Designing a minibinder against a LIM zinc-binding domain-containing protein

The target is a bilaterian LIM zinc-binding domain-containing protein: MVVGRPGSEIFRHSEPGQQPLGGGKRCITAIGKTFHPEHFTCSDCGCTFEHEGFHEKDGLPYCRNDFFKKFGPKCHGCDKPITNKFITALSTHWHPECFICQKCHRNFDGGPFFEHEGSPFCEQHFHQERGSLCQTCQKPISGRCIFAMGSKYHPEHFCCSYCNKQLCRGTFKEANKKPFCHQCYDKINQ

The starting binder is: QLELGFQDEYDIPEEQLTPEVKREILAFAEAELQALRRIAPRRGFPRVRRSVRFRPIKIGRARLQ

Computed backbone of the complex, before any changes:
Amino acid sequence: MVVGRPGSEIFRHSEPGQQPLGGGKRCITAIGKTFHPEHFTCSDCGCTFEHEGFHEKDGLPYCRNDFFKKFGPKCHGCDKPITNKFITALSTHWHPECFICQKCHRNFDGGPFFEHEGSPFCEQHFHQERGSLCQTCQKPISGRCIFAMGSKYHPEHFCCSYCNKQLCRGTFKEANKKPFCHQCYDKINQ
Amino acid sequence: QLELGFQDEYDIPEEQLTPEVKREILAFAEAELQALRRIAPRRGFPRVRRSVRFRPIKIGRARLQ
């Protein structure tokens, strides 16, 4: 893909041989053709390429805006064309303002993001959406966690609700949706 | 007729969940299951199931271009 603008090498080679001083006949040589300046226009919108140059695709010139609308990448977040800076992440392209946590909408500021079901999240909301917050402390669990009674726990927070004995390496009984060691369970039911 | 059932989940960054790490975790889990099977029947659990589930975490860093 060749990107050119007025005053490019192609235009400079045309101008010295074709532009008389005081004449007013100026030519643009581009894409293997010669044009009057008022006729060298975007193939889609018809604008001239005054000081911004042009983009070429399949032998046709386009302004930057129409070129990117037609052939450029689209943001995965908003599905609109990307014409300037972009982020590459999750095997696709994003506007910087669209690549944000899908729950709290904060920017990652170059730091890590967490992927859940194809979408980016901050660490806190990743664990919330994935269901890996500790039932006891409500903080993310990384590494080993205990899944019991429909909830997740840090192993050190899976303790008897009465005596606080750790239960992750032994047996437990449930009462009122709370875990108990056997001794305490027997006491509260008799 | 009660069965003691709960699950160890390992939420570990994908790049840290190597075959060696998995083998160590499974060996530890097997040892814990055997220990639990020795005590659980006397506590009213004639059958014990304790499983291991690996849940890799995908972490990335975005690059502005």

All structures and binding effects described here are computed, and however believable, none has been measured.

What does F6P/Q7E do to the starting binder? It is predicted to be harmful. Binder F6 lies against target A148 and F172, and Q7 pairs its backbone with target F147, but the variant has no reliable placement. Proline may disturb the approach to this strand. The start remains the parent sequence, the best design so far.

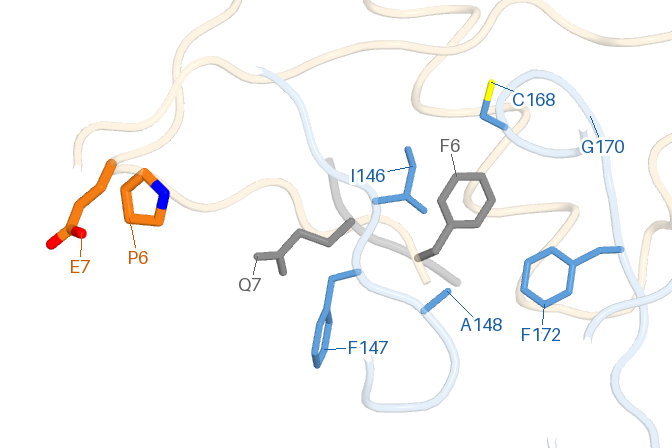
F6P/Q7E is overlaid on the earlier pose near target F147, A148 and F172, with old side chains gray, new ones orange and target residues blue. Each close-up shows one of several predicted models, with close polar atoms joined by dashes; the text counts only contacts that most of the models share.

How does Q7D/A62P fare? Predicted affinity increases, and this becomes the parent sequence. Binder D7 keeps the backbone bond to target F147. In a binder loop, P62 retains alanine's contacts with target I87 and F99 and adds G110 and F113. Its ring may fill this largely nonpolar patch better, though neither change is tested alone.

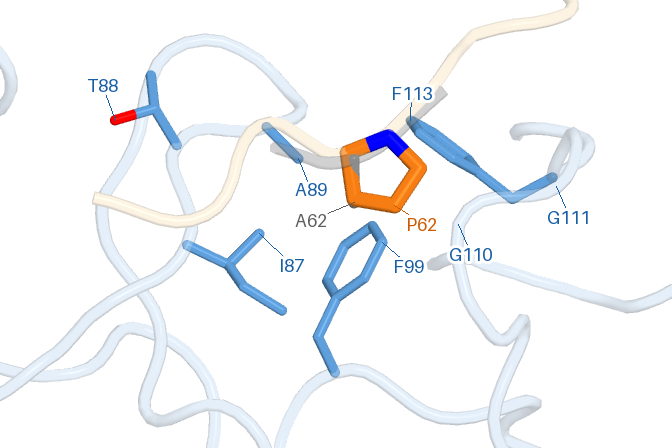
A62P is shown among target I87, F99, G110 and F113.

What follows from L4V/E32K? The variant is predicted to bind far more weakly and is dropped. In the parent sequence, L4 touches target T171 and helical E32 forms a salt bridge with target R169. No dependable pose emerges, but lysine would plausibly repel that arginine.

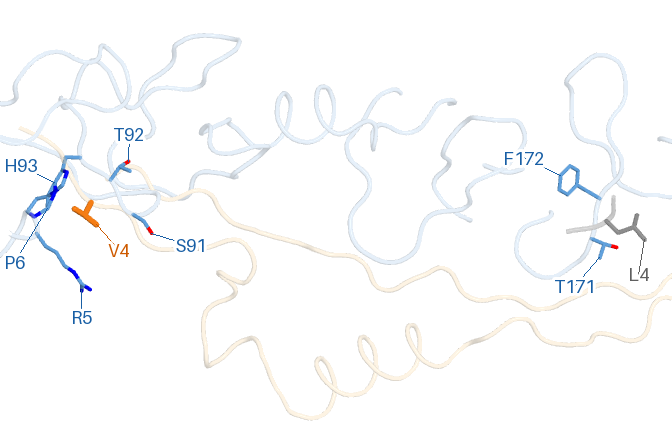
L4V is overlaid on the earlier pose near target T171 and F172.

And Y10F/D11N, in the binder's first strand? This step is predicted to be strongly deleterious and is discarded. The changes remove the hydroxyl of Y10, which rests on target R144, and the charge of D11, which pairs with target R130. Without a trustworthy pose, the cause stays open.

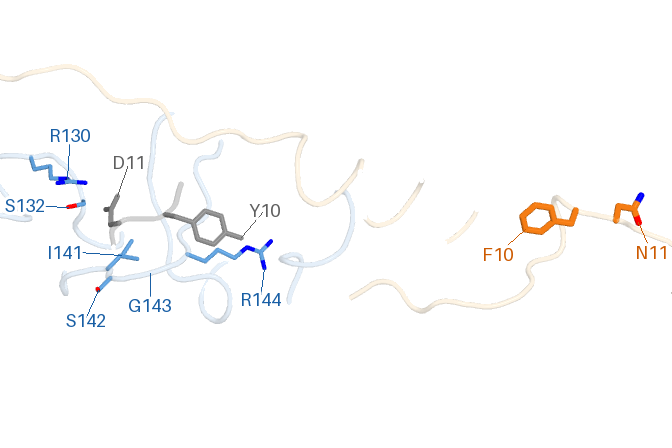
Y10F/D11N is overlaid on the earlier pose near target R130, G143 and R144.

What about D11N/R43Y? Predicted affinity increases greatly, and both changes are kept. Binder N11 trades the salt bridge for hydrogen bonds to target R130 and the I141 backbone, while still pairing with G143. An amide can both donate and accept, which may suit this spot. On the binder helix, Y43 loses arginine's hydrogen bond to target H182 but still leans on it. Either change could be responsible.

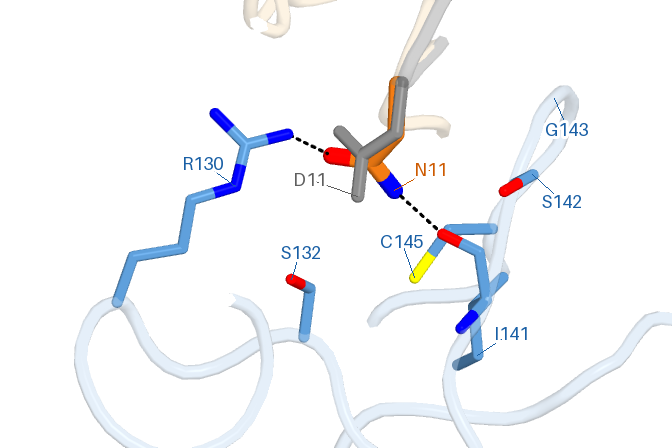
D11N is shown with target R130, I141 and G143.

How does Y43T/K58N compare? It is far inferior by the score and is set aside. Binder Y43 meets target H182, and K58 lies along target E115, bonded backbone to backbone. The variant cannot be placed with confidence; threonine may be too short to replace the ring.

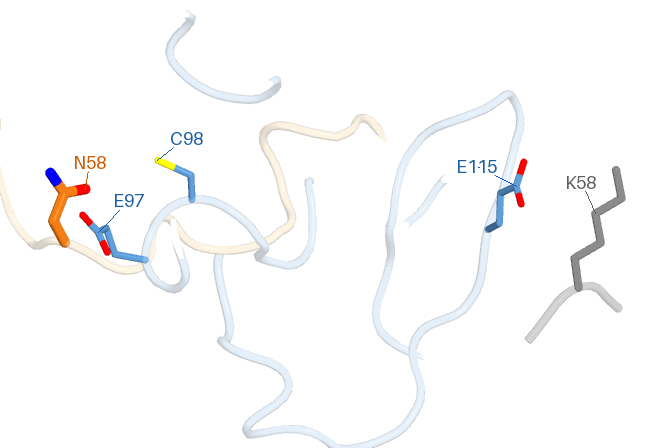
K58N is overlaid on the earlier pose near target E97, C98 and E115.

What is the effect of I59V/Q65N? It is predicted to be neutral, so the parent sequence stands. Binder V59 still touches target F114, and N65 keeps glutamine's bonds to target F86 and T88. Slightly shorter side chains apparently suffice.

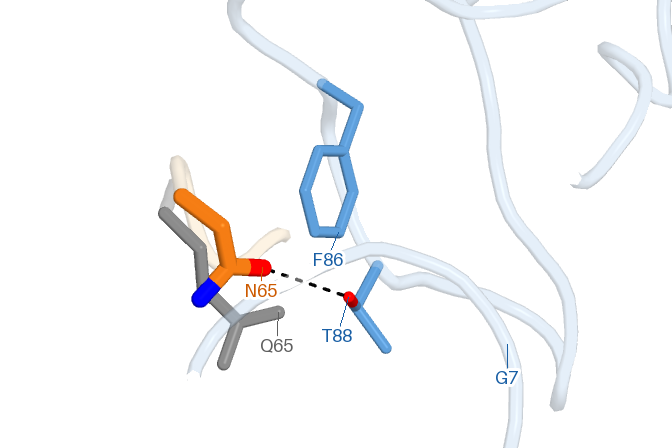
Q65N is shown beside target F86 and T88.

What happens with N11D/Y43L? Predicted affinity decreases sharply, and neither change is kept. Binder D11 regains the salt bridge to target R130 but loses the bond to the I141 backbone, while L43 still touches target H182. This suggests that the amide, the tyrosine or both matter more than that charge pair.

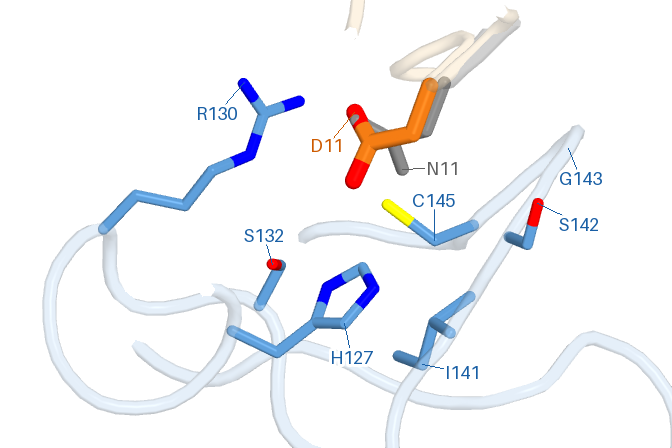
N11D is shown with target R130, I141 and G143.

Where does F45H/I59L lead? These loop changes are predicted to be very harmful and are dropped. Binder F45 rests against target K173 and H182, and I59 against target F114. Added polarity or altered branching might spoil the fit, but there is no reliable pose to tell.

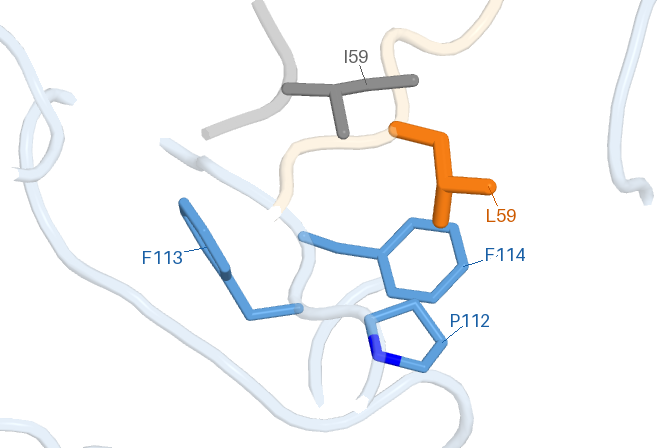
I59L is shown near target P112, F113 and F114.

What does D8L/Q65N do? The variant is predicted to bind more tightly and becomes the parent sequence. Binder L8 lies against target R144 in place of aspartate's salt bridge, and that arginine gains a hydrogen bond from binder Y10 and a salt bridge from binder E32. Binder N65 keeps glutamine's contacts. The rearrangement around the arginine may explain the gain, though D8L is not isolated.

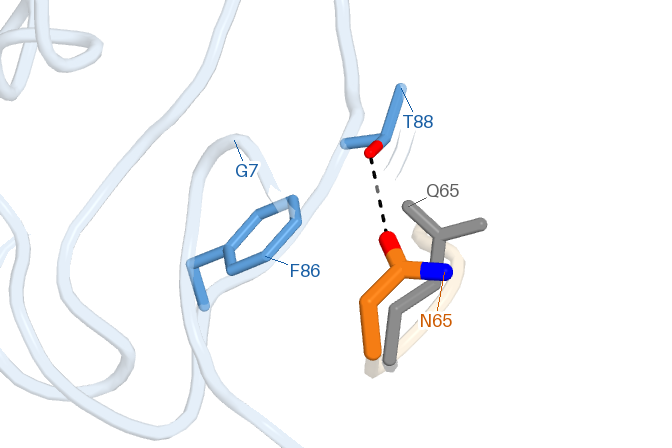
Q65N is shown with target G7, F86 and T88.

How does D7E/Y10F turn out? It is predicted to bind much more weakly and is rejected. Binder E7 keeps the backbone pairing with target F147, but F10 cannot hydrogen-bond to target R144, and N11 loses its bond to target I141. Both steps containing Y10F fare badly, hinting that the hydroxyl matters, although each includes another change.

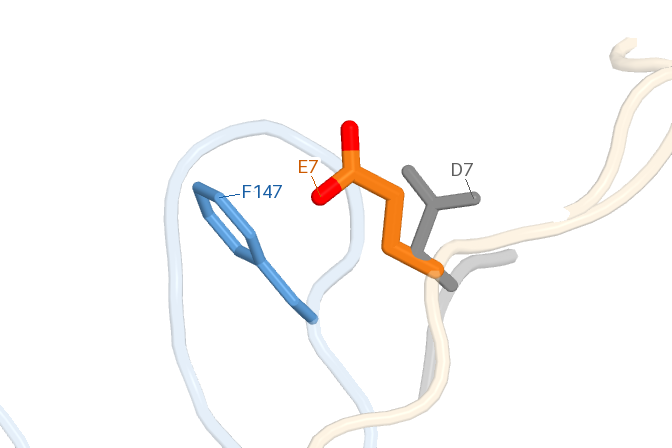
D7E is shown beside target F147.

What comes of L36D/I57M? The pair is predicted to be beneficial and is carried forward. Where helical L36 only touched target G170, D36 also bonds to its backbone and forms a salt bridge with target R169, a plausible charge match. Binder M57 keeps target F126 but loses F114, and binder L4 gains a backbone pairing with target F172. The contributions cannot be separated.

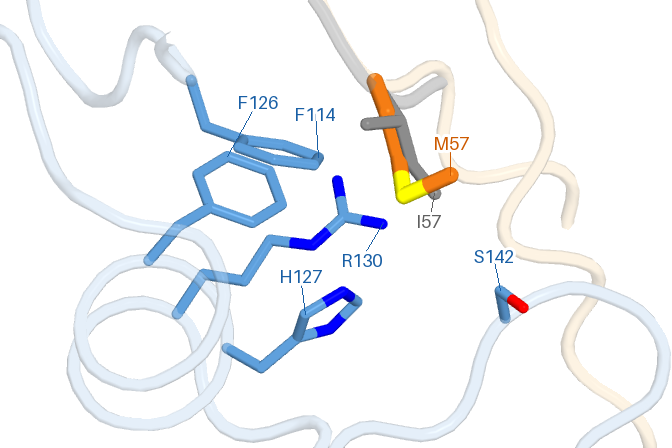
I57M is shown near target F114, F126 and H127.

And L2Y/L4V, near the binder's N terminus? This step is predicted to be harmless, but the parent sequence stays. Binder Y2 loses the backbone bond to target E174 and only grazes the surface, while V4 still pairs with target F172. Tolerance of valine here casts suspicion on E32K in the earlier L4V/E32K step.

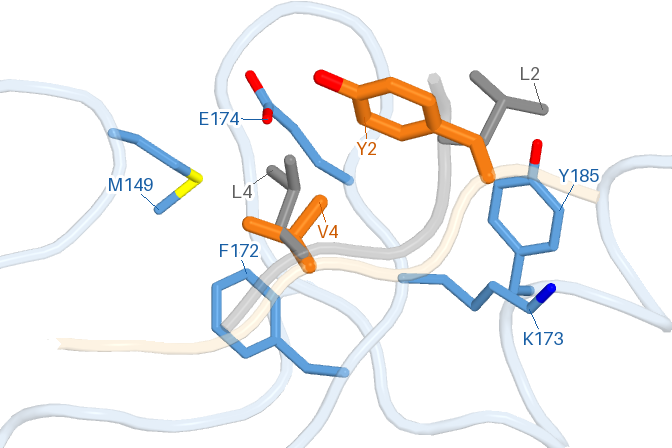
L2Y/L4V is shown with target M149, F172, K173 and E174.

How does Y43N/K58N fare? It is inferior by the score and is not kept. Binder N43 loses target H182 and finds no lasting partner, whereas N58 preserves lysine's contacts with target E115. The missing ring is the likelier cause.

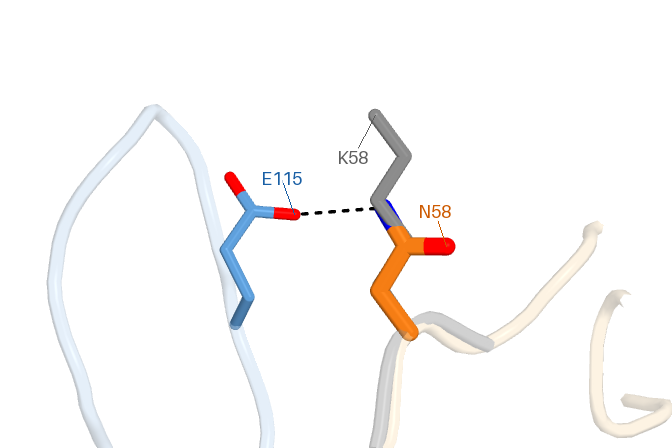
K58N is shown beside target E115.

What results from E9N/R55E? Predicted affinity decreases, so the parent sequence stands. Binder N9 gives up the salt bridge to target K152, and E55 takes it over, removing arginine's like-charge approach to target R130 and K152. However, target R130 loses packing and a backbone bond from binder position 55, plus its bond to binder N11. These losses may outweigh the better charge match.

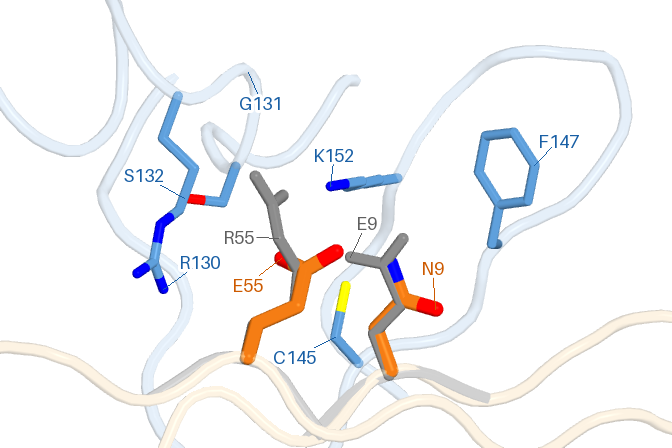
E9N/R55E is shown with target R130, C145 and K152.

What about K58E/L64E? It is predicted to be highly deleterious and is discarded. Binder E58 keeps its backbone bond but brings a negative charge beside target E115, probably repelling it. Binder L64 only brushed target K85, F86, I87 and P96, and E64 meets target V3 instead. Binder L8 also loses its contact with target R144, and binder Y10 its hydrogen bond there.

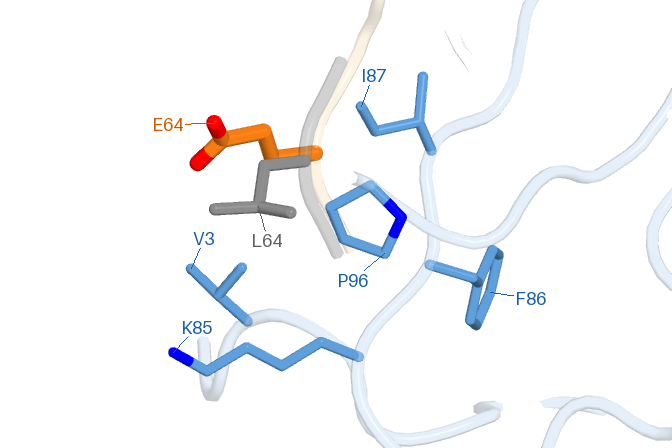
L64E is shown near target V3, K85, I87 and P96.

What does D36N/P62A do? The variant is predicted to bind more weakly and is dropped. Binder N36 loses the salt bridge to target R169 and the bond to the G170 backbone, while A62 no longer reaches target G110 and F113. Either loss could account for the result.

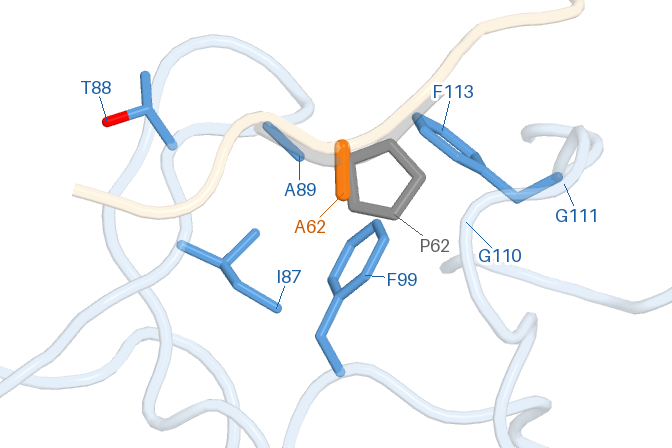
P62A is shown among target I87, F99, G110 and F113.

How does L8W/M57S compare? It is far inferior by the score and is rejected. Binder W8 extends from target R144 onto C145 and I146, and S57 touches target F114 as well as F126, so their contacts do not explain the drop. A small polar serine may suit those aromatic rings poorly, or tryptophan may crowd its strand.

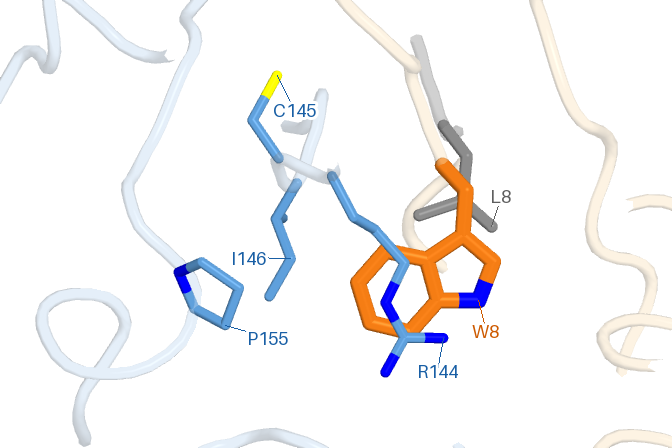
L8W is shown with target R144, C145, I146 and P155.

The best design carries Q7D/D8L/D11N/L36D/R43Y/I57M/A62P/Q65N, has a confidently modelled interface, and is predicted to bind far more tightly than the start: QLELGFDLEYNIPEEQLTPEVKREILAFAEAELQADRRIAPRYGFPRVRRSVRFRPMKIGRPRLN

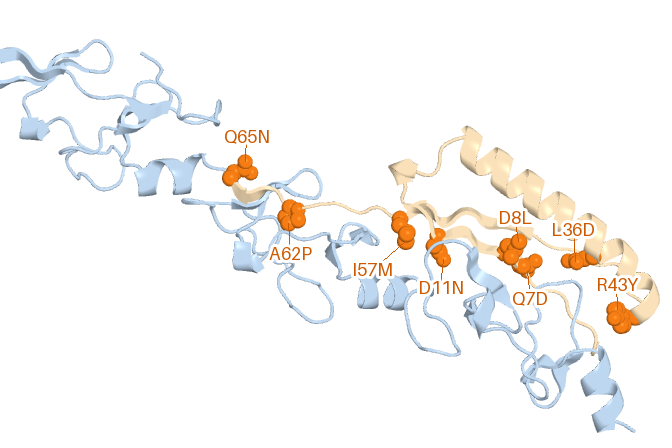
The final complex shows the target in pale blue and the binder in pale orange, with side chains that differ from the start as orange spheres.

The predictions favor a binder that pairs its backbone along the target: binder positions 7, 9 and 11 with target F147, C145 and G143, and positions 58, 60, 63 and 65 with target E115, F113, T88 and F86. Side-chain preferences are less certain, because the changes come in pairs. Around target R144, they point to nonpolar L8, the hydroxyl of Y10 and acidic E32. They also favor an amide at binder position 11, acids at 9 and 36 facing target K152 and R169, tyrosine at 43 against target H182, and nonpolar residues at 57, 59 and 62, the last preferably proline, against the target's phenylalanines.

Binder positions 2, 4 and 65 appear tolerant. The predictions disfavor variants with proline at 6, lysine at 32, a small polar residue at 43 or 57, or an acid at 58 beside target E115. A salt bridge alone is no guarantee: the favored design gives up those at binder positions 8 and 11 for packing and hydrogen bonds.